Designing a minibinder against dynein light chain

Target, dynein light chain: MSMQPVLKASDISPELKNDIFAISLKAVQEFSLEREIAGVVKKELDVKHGSTWHVIVGRSFGSYVTHEKGHFMYYYIGQLAFLVFKTA

Starting minibinder: SPKAQLTVDVYKDENGDTIMDVELKDLKTGDTVRGSFNLDKDKELDVEMKLPSGIKIYIYSPKAKKQ

Structure prediction before any mutation:
Amino acid sequence: MSMQPVLKASDISPELKNDIFAISLKAVQEFSLEREIAGVVKKELDVKHGSTWHVIVGRSFGSYVTHEKGHFMYYYIGQLAFLVFKTA
Amino acid sequence: SPKAQLTVDVYKDENGDTIMDVELKDLKTGDTVRGSFNLDKDKELDVEMKLPSGIKIYIYSPKAKKQ
Repeated sequence: MSMQPVLKASDISPELKNDIFAISLKAVQEFSLEREIAGVVKKELDVKHGSTWHVIVGRSFGSYVTHEKGHFMYYYIGQLAFLVFKTA
Repeated sequence: SPKAQLTVDVYKDENGDTIMDVELKDLKTGDTVRGSFNLDKDKELDVEMKLPSGIKIYIYSPKAKKQ
């Protein structure tokens, strides 16, 4: 079964969304620990798309609620859940 | 079926600072951990939030944490 990203919610451009998926897919192929995956995704986004990005990674969370408008993306790759957003 | 509920609320406070309130709830036990972070003042977040069951999330800031 392929590890296709599953978008749950987003408020970002299509180009940025595709890049976040690509960075995240590479990260999950290279690392198994959630901490390492979150770290590399955050660092690559800061470099490529400017600071400041925040990354939350876990294996079992499902629900998500936010009131801040802006650049965010909530998605899954396999059992990993990601919340990625940019401030400032 | 998820084992935990993550709730994230991001908003501006009266000073214009961006606040992130995080709640992680174990859906089986009801155990809950909460954190509140000022993203404009606490820019160096390197946080693990962990439930007694072992379910956890990681939150990373713009400055890399040393290994």

The complexes described here were modeled by computer, so every structure and binding outcome is a prediction rather than a measurement.

1. A4E/L6F decreased predicted affinity relative to the starting design, the first incumbent. In the binder's first strand, Ala4 had formed backbone hydrogen bonds with target Ser60 and Gly62, and Leu6 had rested against target Phe61. The variant could not be placed reliably, and the two changes could not be judged separately.

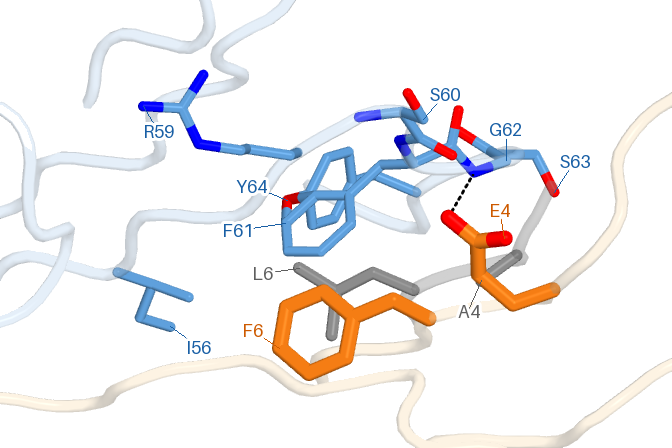
A4E/L6F near target Ser60, Phe61 and Gly62, with old side chains in gray, new ones in orange and target residues in blue. Each close-up shows one of several predicted models, with close polar atoms joined by dashes; the text counts only contacts that most of the models share.

2. L6F/Y11F left predicted affinity about the same. Binder Phe6 reached target Ile56 and Leu83 as well as Phe61, while position 11 still only grazed target Glu68. Since this hydrophobic patch accepted a ring, the glutamate at binder position 4 became the likelier culprit in the first trial.

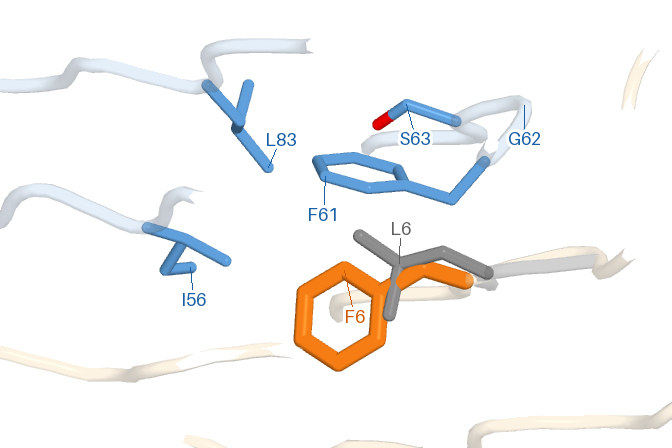
L6F beside target Ile56, Phe61 and Leu83.

3. D46N/Y58S brought a predicted loss. Binder Asp46, in a loop, had formed a salt bridge with target Arg35, and Tyr58, in the fifth strand, had lain against target Glu34. No dependable complex emerged; removing either the charge or the broad ring could have been responsible.

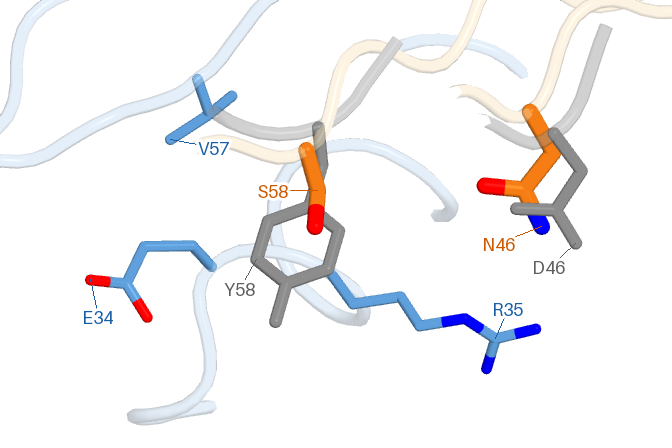
D46N/Y58S overlaid on the earlier design's pose, near target Glu34 and Arg35.

4. With L6V/L39I/I57E, predicted affinity decreased sharply. Binder Leu6 had contacted target Phe61, Leu39 had met target His54, and Ile57 had sat against target Ile56 and Phe61. The variant's position was uncertain, but a charge on that nonpolar patch seemed more disruptive than the two conservative changes.

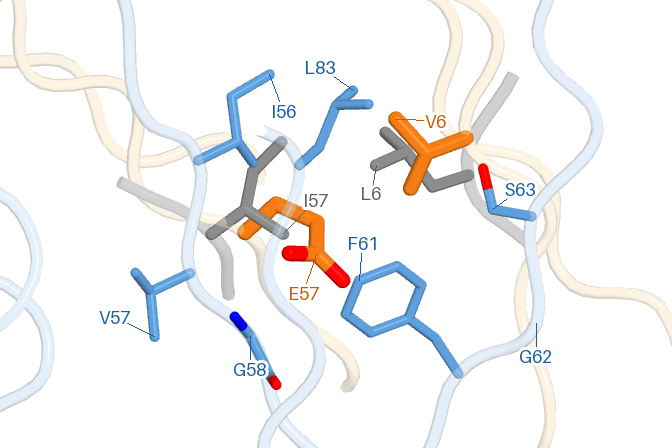
L6V and I57E near target Ile56 and Phe61.

5. S36R/P62A increased predicted affinity and became the incumbent. Binder position 36 made no lasting target contact in either form. In a binder loop, Pro62 had leaned on target Lys42, whereas Ala62 hydrogen-bonded to it through the backbone, and nearby Tyr60 shifted from target Arg35 toward Lys42 and Lys43. Removing proline's rigid ring may have let the loop settle, though that change was not tested alone.

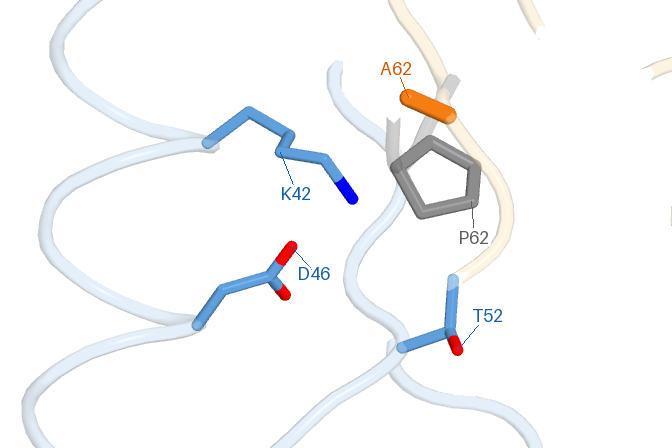
P62A beside target Lys42, Asp46 and Thr52.

6. I57K/Y60F caused a large predicted loss and yielded no reliable complex. Binder Tyr60, which had covered the target helix at Ala38, Gly39, Lys42 and Lys43, lost only a hydroxyl. The likelier cause was lysine at binder position 57, again a charge where isoleucine had met target Ile56 and Phe61.

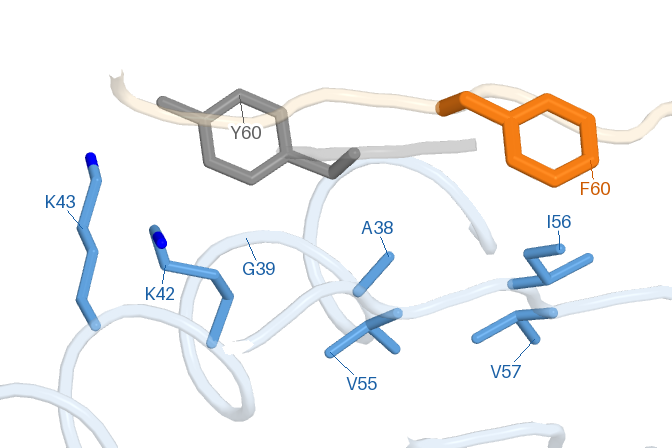
Y60F overlaid on the earlier design's pose, near target Ala38, Gly39, Lys42 and Lys43.

7. I59L/S61T made no appreciable difference to predicted affinity. Binder Leu59 contacted target Ile56 as isoleucine had, and Thr61 kept serine's packing and hydrogen bond with target His54. Each change preserved the chemistry already in use, one hydrophobic and one a small hydroxyl.

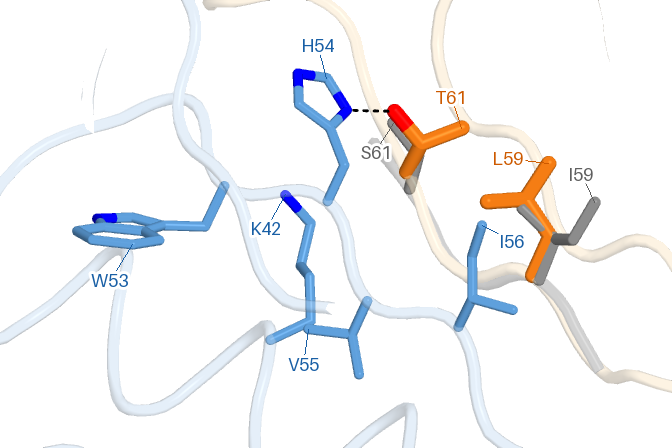
I59L/S61T beside target His54 and Ile56.

8. After Y11R/Y60W, predicted affinity held steady. Binder position 11 gave up its marginal touch on target Glu68. Binder Trp60 covered the same helix residues as tyrosine and kept the backbone hydrogen bond to target Val55, so the larger ring apparently fitted without adding anything useful.

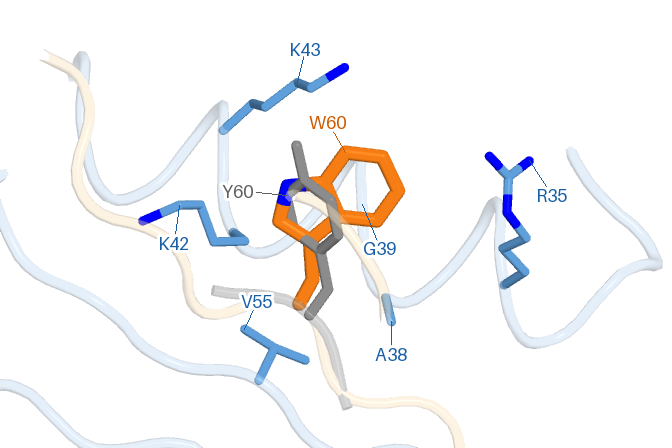
Y60W against target Ala38, Gly39, Lys42 and Lys43.

9. V8I/I59L was also level with the incumbent in predicted affinity. Binder Ile8 retained valine's contact with target Leu83 and added target Ile56 and a backbone bond to Val65, while Leu59 stayed on target Ile56. Both strand positions seemed to tolerate similar aliphatic side chains.

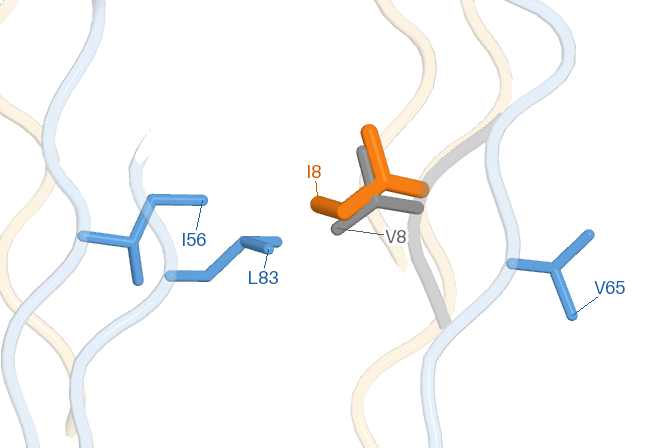
V8I beside target Ile56, Val65 and Leu83.

10. D9H/I55Y produced a predicted gain and was carried forward. Binder Asp9 had rested on target His67, whereas His9 only brushed Thr66, and binder position 55 lost its faint contact with target Arg59. Binder Val8 gained a backbone bond to target Tyr64, hinting at better strand pairing, but the changed residues' own contacts did not explain the result.

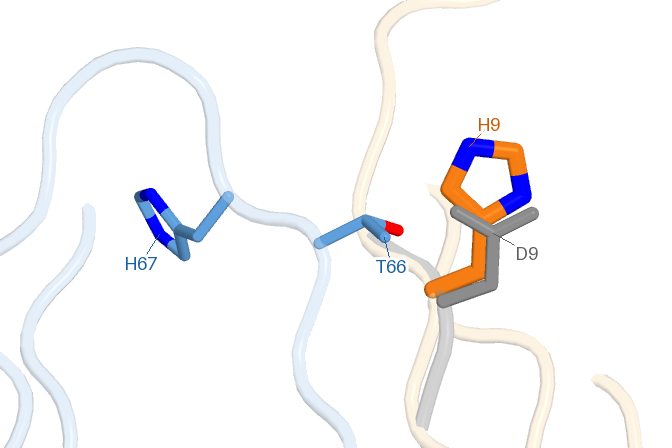
D9H near target Thr66 and His67.

11. I57L/A62T decreased predicted affinity. Binder Leu57 kept target Ile56 but lost Phe61, while Thr62 packed against target Lys42 and hydrogen-bonded to it in place of alanine's backbone bond. Isoleucine's shape may have suited the patch better, although the added bulk in the loop could also have mattered.

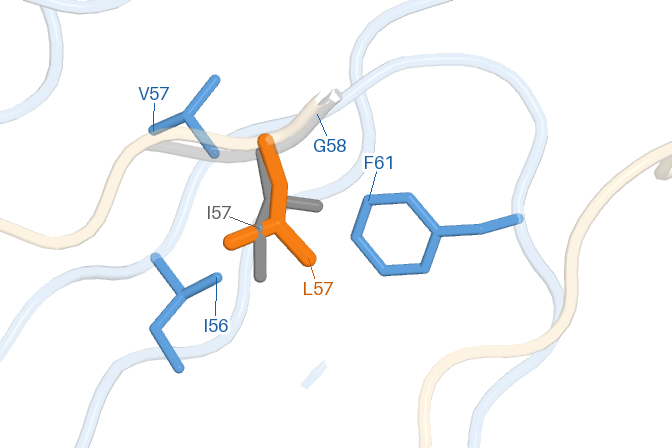
I57L beside target Ile56 and Phe61.

12. S61N/A62Q led to a steep predicted loss. Binder Asn61 preserved the interactions with target His54, but Gln62 lost the backbone bond to target Lys42 and only skimmed that residue and target Asp46. Farther away, binder Lys3 lost its backbone bond to target Ser60. Larger side chains may have fitted this loop poorly.

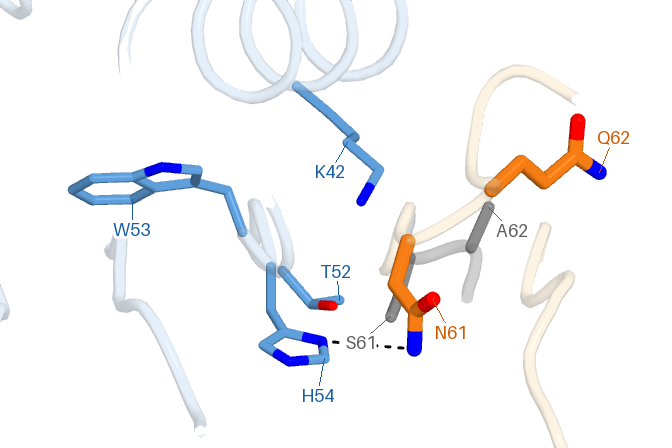
S61N/A62Q near target Lys42 and His54.

13. With P2L/Y60D, predicted affinity increased, giving a new incumbent. Near the binder's N-terminus, Leu2 kept proline's contact with target Gly62 but not Phe61. Binder Asp60 covered less helix than tyrosine, retaining target Ala38, Lys42 and the backbone bond to Val55. A negative charge plausibly suited the nearby target lysines, though it formed no salt bridge and Leu2 may have contributed.

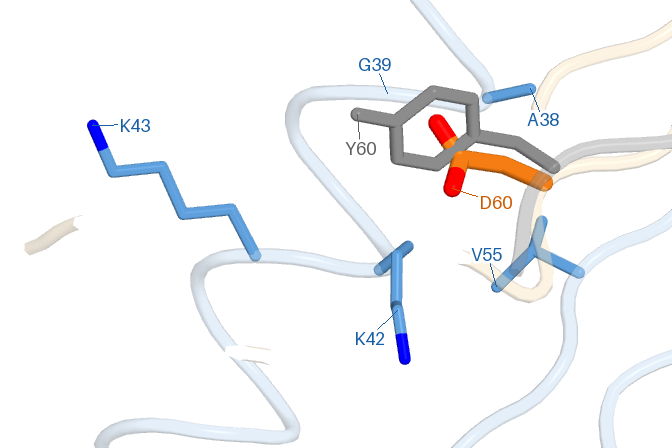
Y60D near target Ala38, Lys42, Lys43 and Val55.

14. K3E/D31E/K41S left predicted affinity essentially unchanged. Binder Glu3 kept the backbone bond to target Ser60 and added a salt bridge with target Arg59, while binder positions 31 and 41 stayed out of steady contact. The new charge pair brought no net benefit here, and binder Gln5 lost a hydrogen bond to target Gly62.

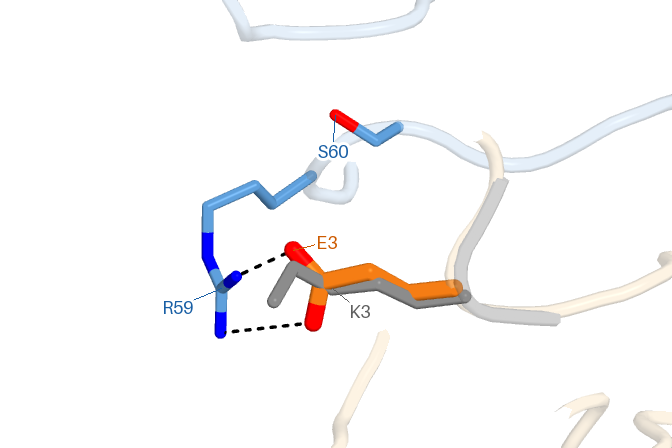
K3E beside target Arg59 and Ser60.

15. D60I/S61P/Q67K decreased predicted affinity greatly. Binder Ile60 added contact with target Gly39 but removed the charge near target Lys42. Binder Pro61 exchanged serine's packing and hydrogen bond at target His54 for a backbone bond, and position 67 remained off the interface. The lost charge, a stiffened loop or both may have been costly.

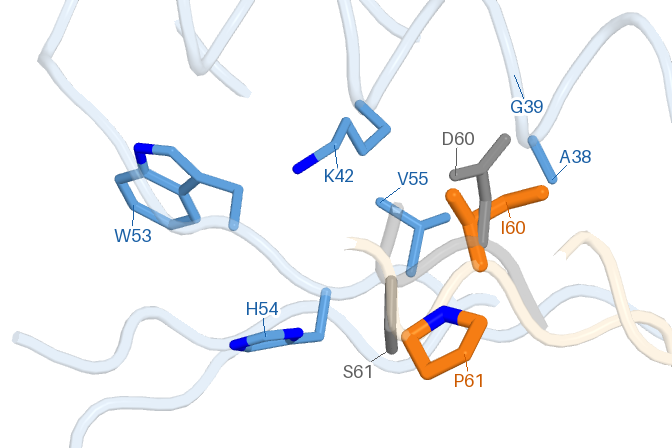
D60I/S61P near target Gly39, Lys42 and His54.

16. L6A/I59E/A62G gave a large predicted loss, with no trustworthy placement on the target. Binder Leu6 and Ile59 had both contacted target Ile56, and Ala62 had bonded to target Lys42. Glutamate facing the hydrophobic Ile56 was a plausible cause, and glycine may have loosened the loop; the effect of Ala6 could not be separated.

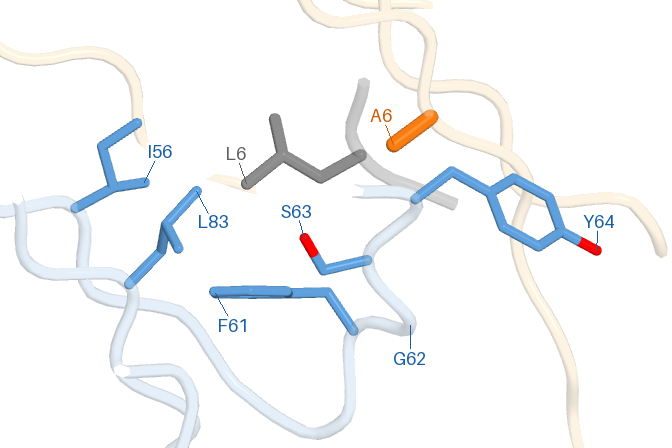
L6A overlaid on the earlier design's pose, near target Ile56 and Phe61.

17. Y55P/D60Y lowered predicted affinity. In the incumbent, binder Tyr55 had come to lie on target Arg59 and hydrogen-bond to its backbone; proline did neither and is also poorly suited to strands. Binder Tyr60 regained target Gly39 and Lys43 but gave up the negative charge, so wider coverage of the helix did not suffice.

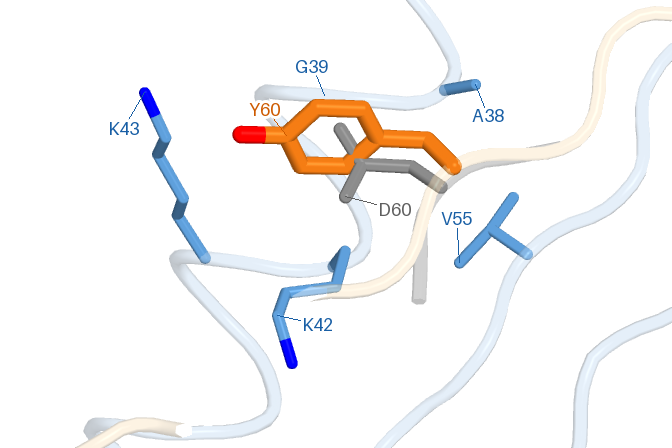
D60Y against target Ala38, Gly39, Lys42 and Lys43.

18. K3E/Q5M/L6A delivered a predicted gain and became the incumbent. Binder Glu3 again paired with target Arg59, and Met5 traded glutamine's hydrogen bond to target Gly62 for packing across Gly62 and Ser63. Binder Ala6 lost target Ile56 but kept Phe61 and its backbone bonds to Gly62 and Tyr64, adding one to Ser63. Since Glu3 had earlier appeared in a neutral trial, the gain may have owed more to Met5 or Ala6. Alanine's acceptance here also pointed to the other changes in trial 16.

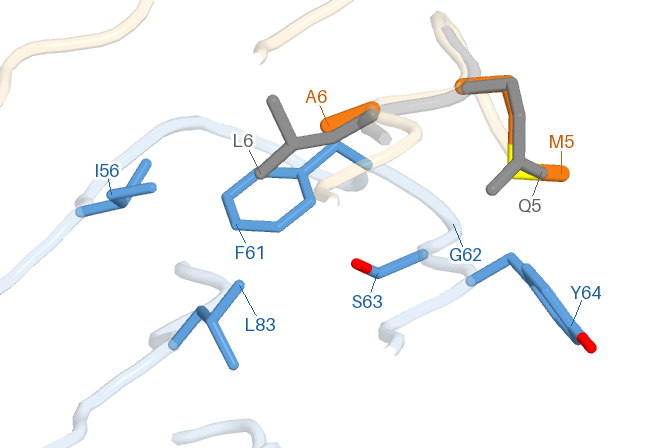
Q5M and L6A along target Phe61, Gly62, Ser63 and Tyr64.

The best design carried S36R/P62A, D9H/I55Y, P2L/Y60D and K3E/Q5M/L6A. Its interface was modeled with confidence, and its predicted affinity was far above that of the start.

Final minibinder: SLEAMATVHVYKDENGDTIMDVELKDLKTGDTVRGRFNLDKDKELDVEMKLPSGYKIYIDSAKAKKQ

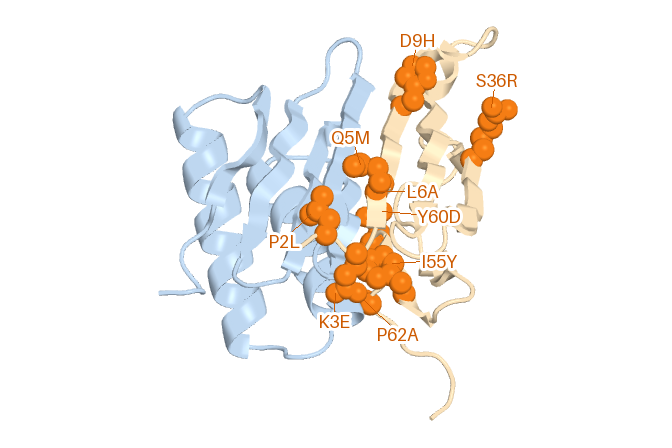
The final complex, with the target in pale blue, the binder in pale orange and side chains that differ from the start as orange spheres.

The predictions favored a binder that paired backbones with the target in two places: binder residues 3 to 10 along target Ser60 to Thr66, and binder residues 58 and 60 with target Val57 and Val55. Between these pairings, target Ile56, Phe61, Leu83 and Phe85 called for nonpolar partners. These were isoleucine at binder position 57, isoleucine or leucine at 59, and valine or isoleucine at 8, supported by Val10, Met20 and Leu39. Binder position 6 accepted alanine, leucine or phenylalanine.

Around that core, the favored binder had Glu3 and Tyr55 at target Arg59, Met5 over target Gly62 and Ser63, and Tyr58 against target Glu34 and Arg35. In the loop near target Lys42 and His54, the predictions preferred aspartate at binder position 60, serine or threonine at 61, and alanine at 62, although Ala62 was no longer a contact in the final model.

The predictions argued most clearly against charge at binder positions 57 and 59. Losses in predicted affinity also accompanied glutamate at 4, proline at 55 or 61, asparagine at 46 with serine at 58, and replacement of Asp60 or Ala62. Because every trial combined changes, these preferences remained inferences.